An aspartate in a loop of the Salinisphaera protein-glutamate methylesterase stood out at the site studied here. In the starting model, an antibody Fv met its side chain with arginine and lysine, and its backbone with asparagine. Nothing was measured in the laboratory: structures were predicted, and each effect was judged by computation.

The target sequence was: MSESGYAALAIGGSAGSLEVLCGILEGLVSPTRLAVVVCLHTASREIGELCTVLSRHSALPVIEAQESAAVAPNQVHVAGGGYHLLVERAATFALCAGPRIQYARPSIDVLFESMADTYRRRLAGMLLSGANGDGAAGLRAIHRLGGLTIVQSPETASAPEMPQAALKLFAPDRQNTPDQLIDAVRGISRLAR

The starting Fv was: VH: QVQLQQSGPRLVRPSQTLSLTCAISGDSISTTAVWWSWIRQSPSRGLEWLGRTTYESSDYNKYAVSVESRITVNPDTSRNQFTLQLNSVTPEDTALYYCARDLRSGGSNNAFEYWGQGTLVTVSS VL: QSALTQPASVSGSPGQSITISCTGTSSDVEVMDGVHWYQQHPDKAPKVLLYEDSKRPSGVSSRFSGSKSGNTASLTISGLQAEDQADYHCQSITLFGGLVFGGGTKLTVL

Predicted complex (target, then binder):
């Protein structure tokens, strides 16, 4: 295990994840060297409204991730609708008009797989409440490339299908209640390098 | 029921490689979402977790920082077992070695309900 | 040294209650999730006693209970009995996904 700390945190979720995510963002330490990237399945909300809601709970700025922009530390980047969000090896964002994954675009799997390739052991990934299995394969990719893997405990999720899909696929490093997720984010952001 | 049976030499000379095997019965090493671990115990350090593996890939195992440069844990699905290799041993590696399986009940893991019988390994010239 | 600190020994008389503490003392365990407790009798492997702070596996007496407050977990044994004389270990996970054990507590039943 590297002693250098984490560079990035990837968070994915869908149904029932917003309240938990807001709590997680309240846990962030400011300033931090951690870059945070979020992909929520949000079929009916404008990304601007989502960023506004999240900003009320975050000590870090919350912005829509923009193509070719750097994955910046001390910021929360949110995937917009209509395209898959990826992180390239240079730690910059790219957008892709690929097919939907488990009926989703942006897909959590696509984001997590690209971030796993870029950050490897310096990546932590979290998969929250959600109504389908998108993100499970991506979280396993984070695990396979040496990153830390966390799922919300299914018993605490209003839609447990997403964390359950990950647990059926592999053994994540941590299963956490919402309160424990907040504590984990605090620690990850404090120890980020 | 799940049983873990350990085997391997009990005496290893300094600078050599310590190798132990844990054979699994009543369960499959291929069981998803399960970690298989090695843990050791000595009077001076107490219980010390060394590392863990899944059947899926040993390339992404997790190891304790104290031994990560010297340790390998390998799953062997064809024999339903997993192994420990600890290189370049010194007398400070003398300990009682256990293999163990994570407890998965209740949606949490990283607790150990099933333990092997233990193998006392002495590192001495 | 261990990132989880336990008292080296505790003692009690039959019928009493005793408590064993487990405190995270390093940045690696500053966020102490899911503390597990093991009972170990001489010459035997540890046996899980409690998991996730307070949950009991099947077959473990309700005399054993656990709690956690901040960065300290506690194991309480009520109605102390002679067979409770054993070593007790706490265990948790680090923020980096490694596992750590406390130094262990020897319980003597007087």
């Amino acid at each position: 295990m590297s002693e250098s700390g984490y560079a990035a945190l990837a968070i994915g979720g869908s149904a029932g994840s917003l309240e938990v995510l807001c709590g997680i963002l309240e846990g962030l330490v400011s300033p931090t060297r951690l870059a945070v990237v979020v992909c929520l399945h949000t079929a009916s909300r404008e990304i601007g409204e989502l960023c506004t809601v999240l900003s009320r709970h975050s000590a870090l700025p919350v912005i829509e991730a923009q193509e070719s922009a750097a994955v910046a530390p001390n910021q929360v980047h949110v995937a917009g609708g209509g395209y898959h969000l990826l992180v390239e090896r240079a730690a910059t964002f790219a957008l892709c008009a690929g097919p939907r994954i488990q009926y989703a675009r942006p897909s959590i799997d696509v984001l997590f797989e690209s971030m796993a390739d870029t950050y490897r052991r310096r990546l932590a990934g979290m998969l929250l409440s959600g109504a389908n299995g998108d993100g499970a394969a991506g979280l396993r990719a984070i695990h396979r490339l040496g990153g830390l893997t966390i799922v919300q405990s299914p018993e605490t999720a209003s839609a447990p299908e997403m964390p359950q899909a990950a647990l059926k696929l592999f053994a994540p490093d941590r299963q956490n209640t919402p309160d424990q997720l907040i504590d984990a984010v605090r620690g990850i952001s404090r120890l980020a390098r | 029921q799940v049983q873990l049976q350990q085997s391997g030499p009990r005496l290893v000379r300094p600078s050599q490689t310590l190798s132990l095997t844990c054979a699994i019965s009543g369960d499959s090493i291929s069981t998803t979402a399960v970690w298989w671990s090695w843990i050791r115990q000595s009077p001076s350090r107490g219980l010390e977790w060394l590392g863990r593996t899944t059947y899926e890939s040993s390339d992404y195992n997790k190891y304790a920082v104290s031994v990560e440069s010297r340790i390998t844990v390998n799953p062997d699905t064809s024999r339903n077992q997993f192994t420990l290799q600890l290189n370049s041993v010194t007398p400070e590696d003398t300990a009682l070695y256990y293999c163990a399986r994570d407890l998965r009940s209740g949606g949490s893991n990283n607790a150990f309900e099933y333990w092997g019988q233990g193998t006392l390994v002495t590192v001495s010239s | 040294q261990s990132a989880l600190t336990q008292p080296a020994s505790v003692s009690g008389s039959p019928g009493q209650s005793i408590t064993i503490s487990c405190t995270g003392t390093s940045s690696d365990v500053e966020v102490m999730d899911g503390v597990h407790w093991y009972q170990q009798h001489p010459d035997k492997a540890p046996k899980v006693l409690l998991y996730e702070d307070s949950k009991r596996p099947s077959g473990v007496s309700s005399r054993f209970s656990g709690s956690k407050s901040g960065n300290t977990a506690s194991l309480t044994i009520s109605g102390l009995q002679a067979e409770d004389q054993a070593d007790y270990h706490c265990q948790s996970i680090t923020l980096f996904g490694g596992l750590v054990f406390g130094g262990g507590t020897k319980l003597t039943v007087l």

Numbering is sequential along each chain, without an antibody scheme. Binder residues are labelled heavy or light, and unlabelled residues belong to the target. Each variant was built on the best design so far, called the working design.

## Variant 1: light CDR3

Benchmarked against the starting design, light T94->Q/L95->F/G97->Q ranked far lower for predicted binding. Light L95 had rested against helical A184 and G187, the light T94 backbone had hydrogen-bonded to R174, and light G97 had grazed L148. Larger side chains may not have fitted there, but no reliable pose emerged to show which replacement mattered.

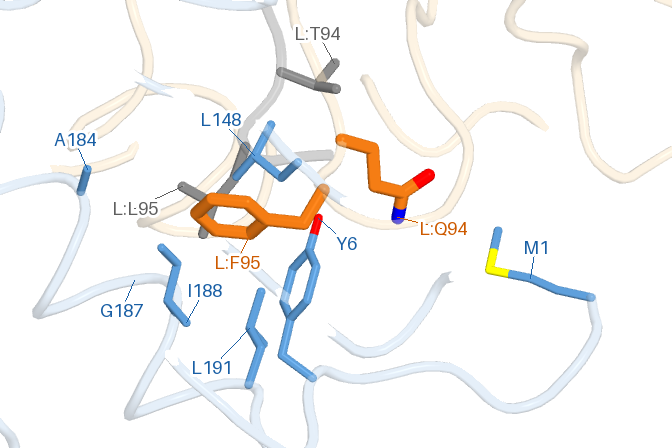
Light L95->F/T94->Q with Y6, A184, G187 and L191, showing old side chains in gray, new ones in orange and target residues in blue. In every panel, a dashed line is a polar contact in that particular model; the text counts only contacts that most of the models share.

## Variant 2: heavy CDR1 and CDR2

Once the binder acquired heavy W35->T/T54->E, the complex was predicted to be more stable. The tryptophan's contacts with H143 and A171 disappeared, while heavy E54 lay against H143 and hydrogen-bonded to it, where threonine had made no lasting contact. The pose shifted, bringing heavy Y60 to R120 and R121 but separating heavy K62 and heavy N110 from D173. A carboxylate is a good partner for histidine, although removing the bulky indole may also have helped. Both replacements were carried forward.

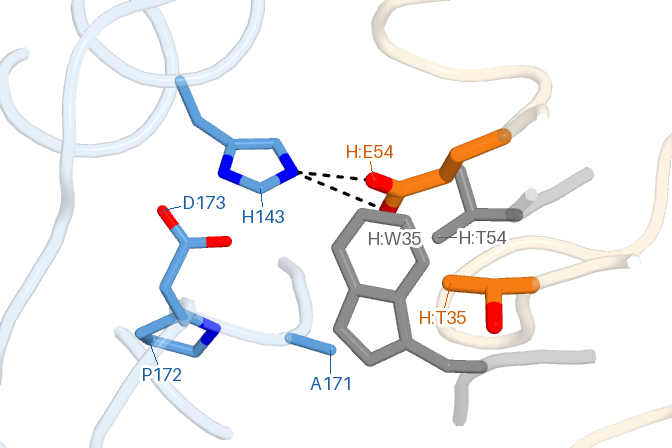
Heavy W35->T/T54->E with H143, A171, P172 and D173.

## Variant 3: heavy CDR2

Heavy E56->D was examined next, and the prediction was essentially unchanged binding. The shorter acid gave up the salt bridge to R140, and in a shifted pose heavy Y60 traded its hydrogen bond to R120 for packing against H143 and R144. These changes may have cancelled. The working design kept glutamate.

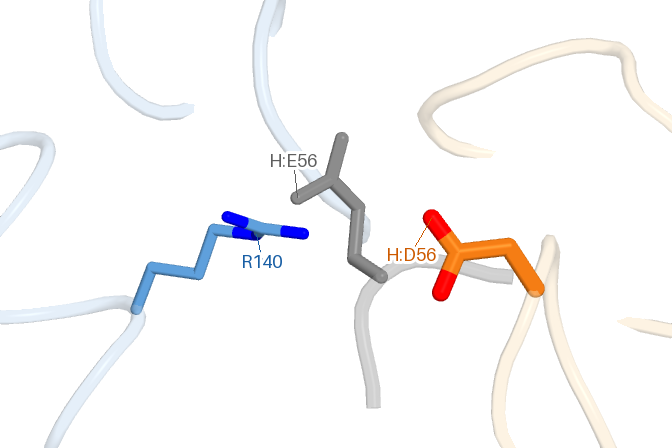
Heavy E56->D beside R140, with the old binder superimposed on the new pose.

## Variant 4: light CDR1

Placed in the working design, light V31->N seemed inconsequential for predicted binding. Neither residue held a persistent target contact in this pose, which may explain the indifference. Contacts gained elsewhere, including heavy A33 against F170, brought no net advantage, and the variant was set aside.

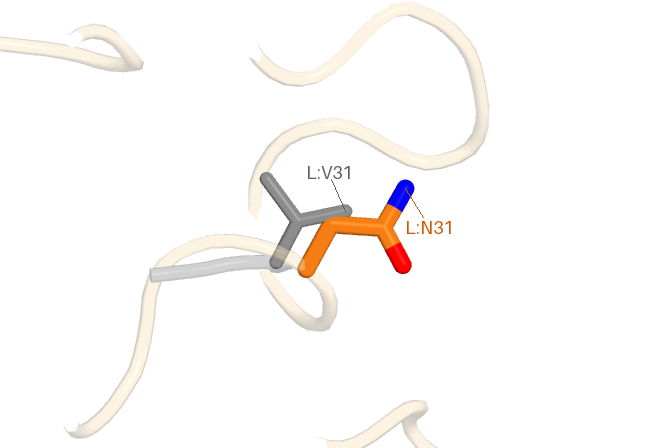
Light V31->N, with no target residue near enough to draw.

## Variant 5: heavy CDR2 and CDR3

Heavy E56->W/Y60->T/N109->W, compared with the working design, produced much looser modelled binding. The tryptophans found partners in a shifted pose, heavy W56 at K168 and L169 and heavy W109 at A171 and P172, while heavy T60 met H143 and R144. However, the salt bridge to R140 was gone, as were the tyrosine's contacts with R120, R121, L145 and G146. Added aromatic surface apparently could not compensate, and none of the replacements was kept.

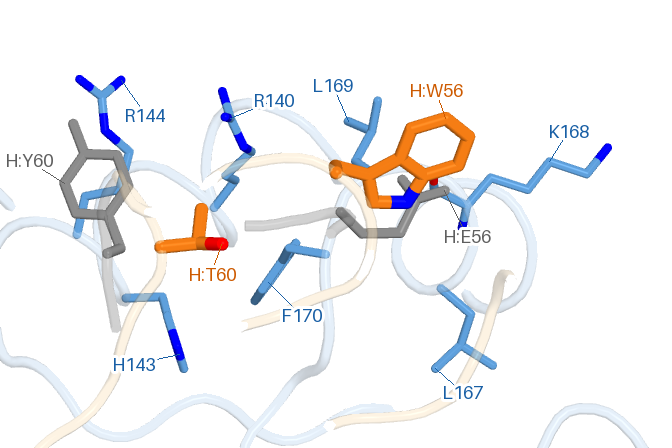
Heavy Y60->T/E56->W with R140, H143, R144, K168 and L169, the old binder overlaid on the new pose.

## Variant 6: heavy CDR2, light CDR1 and CDR3

Set against the working design, heavy E56->D with light V31->N/G98->R ranked higher for predicted binding. Light R98 formed a salt bridge with E3, where glycine had offered no regular contact. As the pose shifted, heavy D56 paired with R144 in place of R140, and light N31 settled against D183. Since the other two replacements had each been neutral alone, the arginine was the likeliest contributor, though it may have depended on them. All three entered the working design.

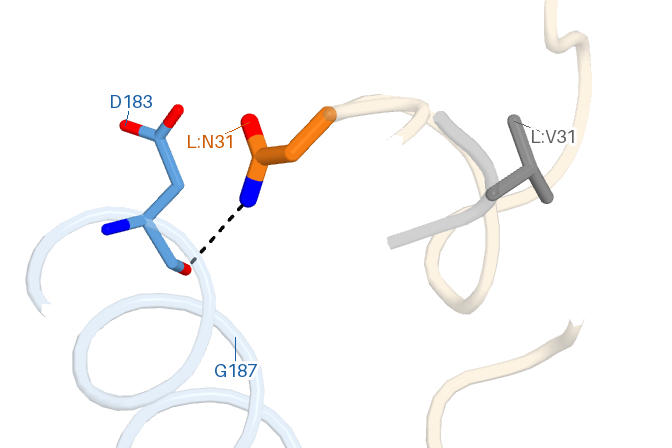
Light V31->N with D183 and G187, the old binder overlaid on the new pose.

## Variant 7: charged and aromatic residues

With heavy R52->L and light D33->Y/F96->V, the complex was expected to be far less stable. Leucine in heavy CDR2 could not maintain the salt bridge to D173, and valine in light CDR3 lost the phenylalanine's packing against E3, Y6 and L191. The binder adopted a different pose, with light Y33 in CDR1 near H84 and P99 instead of Q180. Removing a charged and a hydrophobic anchor together plausibly caused the move. The variant was discarded.

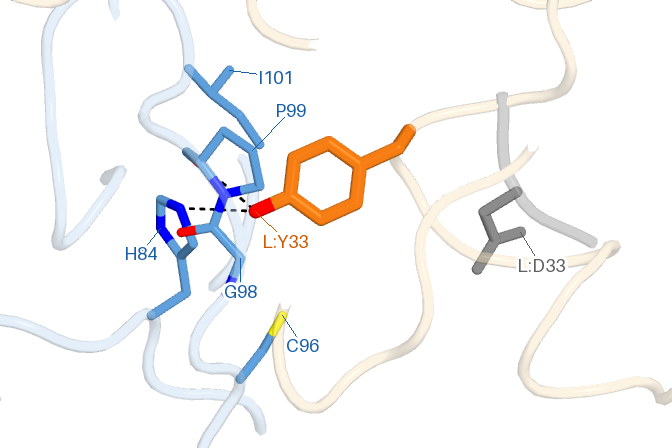
Light D33->Y with H84, C96, G98, P99 and I101, the old binder superimposed on the new pose.

## Variant 8: heavy CDR1 and light CDR3

For heavy A33->F with light L95->Q, the prediction was greatly reduced binding. Heavy A33 had fitted against F170, and light L95 had covered A184, G187 and L191. The variant could not be placed with confidence, so crowding by phenylalanine and a polar amide on a nonpolar patch remained only possible explanations. Neither replacement was retained.

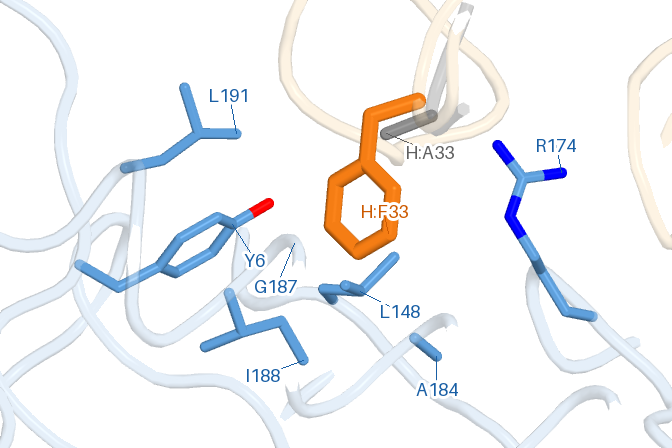
Heavy A33->F with Y6, L148, R174, A184 and L191, the old binder overlaid on the new pose.

## Variant 9: heavy CDR1 and CDR2

Heavy A33->G/E54->Y appeared to make little difference to computed binding. Glycine lost the packing against F170, and tyrosine leaned on H143 instead of hydrogen-bonding to it. New salt bridges from heavy D59 to R140 and R144 may have offset those losses. The working design stayed as it was.

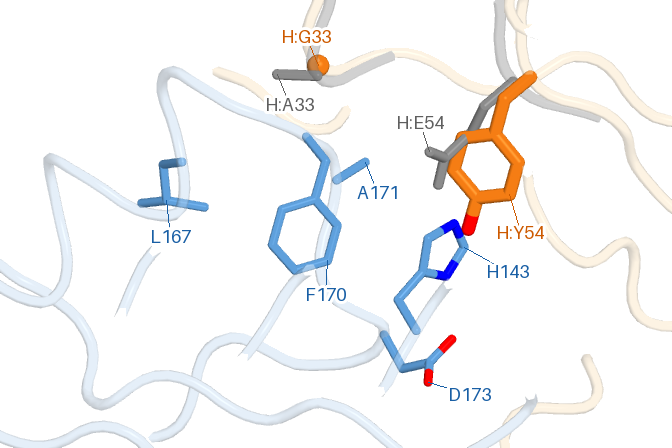
Heavy E54->Y/A33->G with H143, F170 and A171.

## Variant 10: heavy CDR3

Heavy S105->P, compared with the working design, produced tighter predicted binding. Neither serine nor proline engaged the target steadily, so direct contacts did not explain the gain. Proline restricts the backbone and may have favored a useful loop shape. Elsewhere, heavy T32 moved from K168 to L169 and heavy E54 gained packing against A171, while heavy N109 left R174 and Q175. The proline was carried forward.

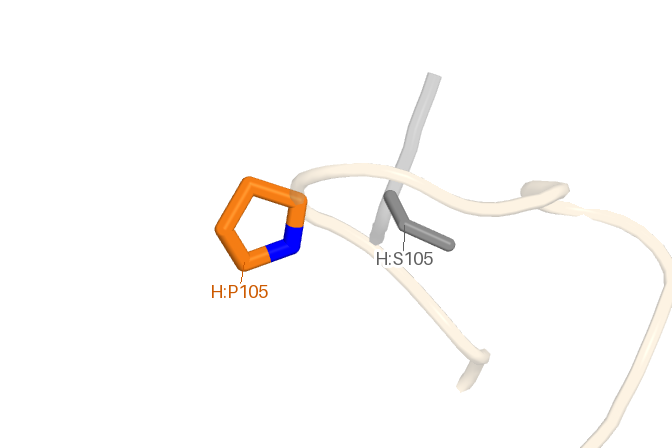
Heavy S105->P, with the old binder overlaid on the new pose and no target residue close enough to show.

## Variant 11: heavy CDR1 and CDR2

Benchmarked against the working design, heavy T32->D/E54->L ranked far lower for modelled binding. Heavy D32 left L169 to form salt bridges with R140 and R144, while heavy D56 lost R140. Heavy L54 lay against R144, without the glutamate's hydrogen bonds to H143 and the A171 backbone. The contacts of heavy A33 with F170 and heavy K62 with D173 also vanished. The new charge pairs seemingly displaced a better network, and the variant was dropped.

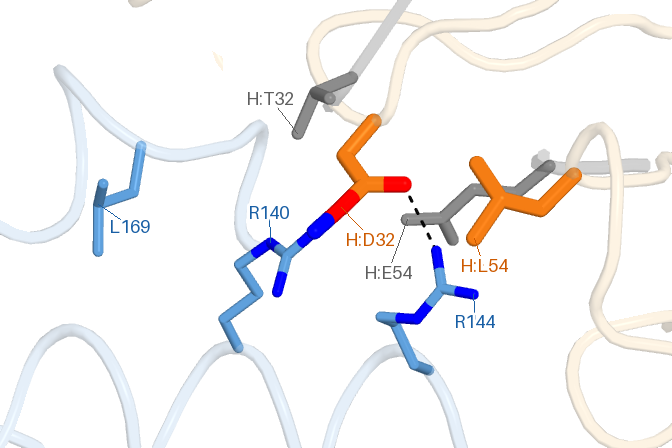
Heavy T32->D/E54->L with R140, R144 and L169, the old binder superimposed on the new pose.

## Variant 12: heavy CDR2 and both CDR3 loops

When the binder acquired heavy D56->E/N109->F and light T94->W, the predicted complex was much less stable. Heavy D56 had bridged R140 and R144, heavy N109 had rested on A171, and light T94 had only brushed R174. No dependable pose was obtained. Because earlier designs had accommodated heavy E56, the aromatics were the likelier cause, though neither was tested alone. The working design was unchanged.

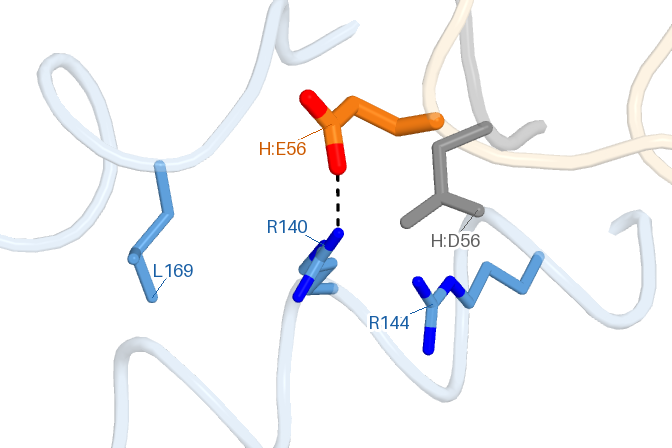
Heavy D56->E with R140, R144 and L169.

## Variant 13: heavy CDR1

Heavy T32->Q was then assessed and predicted to leave binding about the same. Glutamine merely skimmed K168 and L169, where threonine had packed against L169, and light E30 lost its salt bridge to R190. Either these contacts were dispensable or a new hydrogen bond from heavy K62 to the G147 backbone compensated. Threonine was retained.

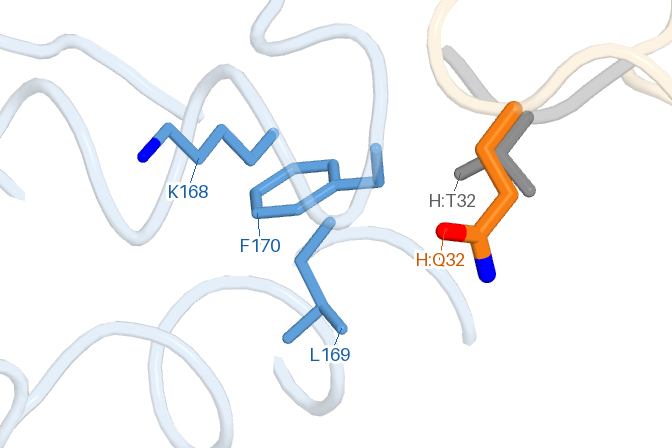
Heavy T32->Q with K168, L169 and F170.

## Variant 14: heavy CDR2 and light CDR1

In the working design, heavy S57->Q with light G34->S seemed of little consequence for predicted binding. Before and after, the heavy position made only glancing contact with R144, as did the light position with Q180. Such peripheral sites probably had room for these polar side chains. Neither replacement was adopted.

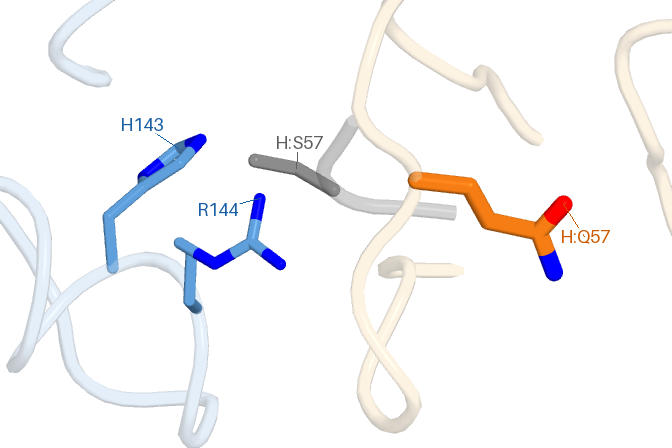
Heavy S57->Q with H143 and R144.

## Variant 15: light CDR1 and CDR3

Light E30->D/N31->L/G97->D, relative to the working design, gave far looser computed binding. Light E30 had paired with R190, light N31 had touched D183, and light G97 had lain at the edge of L148 and D173. An acid near D173 could have been repelled, but the pose was too uncertain to establish a cause. The variant was not kept.

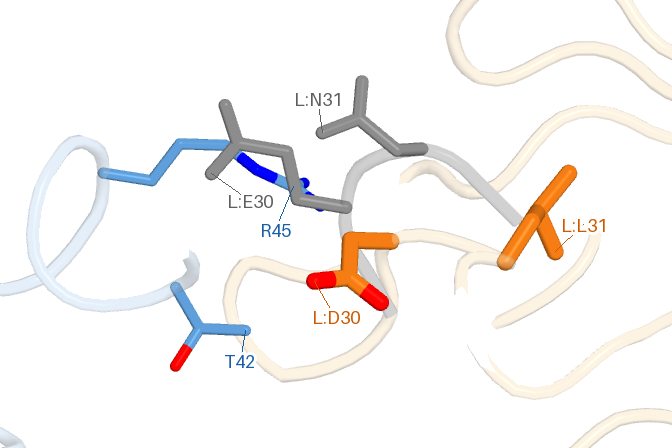
Light E30->D/N31->L with T42 and R45, the old binder overlaid on the new pose.

## The resulting design and the target's preferences

The best design was variant 10, which carried heavy W35->T/T54->E/E56->D/S105->P and light V31->N/G98->R. It ranked far above the start for predicted binding, and its interface was modelled with confidence.

Its sequence was: VH: QVQLQQSGPRLVRPSQTLSLTCAISGDSISTTAVTWSWIRQSPSRGLEWLGRTEYDSSDYNKYAVSVESRITVNPDTSRNQFTLQLNSVTPEDTALYYCARDLRPGGSNNAFEYWGQGTLVTVSS VL: QSALTQPASVSGSPGQSITISCTGTSSDVENMDGVHWYQQHPDKAPKVLLYEDSKRPSGVSSRFSGSKSGNTASLTISGLQAEDQADYHCQSITLFGRLVFGGGTKLTVL

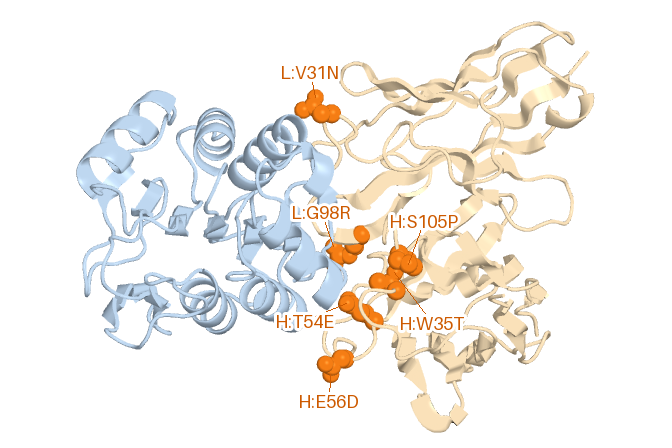
The whole final complex, with the target in pale blue, the binder in pale orange and side chains differing from the start as orange spheres.

On the heavy chain, the predictions favored a polar network: basic heavy R52 and heavy K62 at D173, an acid at heavy position 56 facing R140 and R144, and heavy E54 hydrogen-bonding to H143 and A171. Tyrosine was tolerated at that last position alongside heavy G33. Aromatic heavy Y60 spanned R120 and R144 to G146, a small heavy A33 fitted beside F170, and heavy P105 apparently helped indirectly.

On the light chain, the favored designs placed hydrophobic light L95 and light F96 on the patch formed by Y6, A184, G187 and L191, with basic light R98 at E3 and acidic light D33 at R174.

The predictions disfavored variants that replaced those hydrophobic residues, removed the charge from heavy R52, put leucine at heavy position 54, enlarged light T94 or light G97, or introduced aromatics at heavy positions 33, 56 or 109. Every large loss involved several replacements at once, so these cautions applied to the combinations and only tentatively to any single position.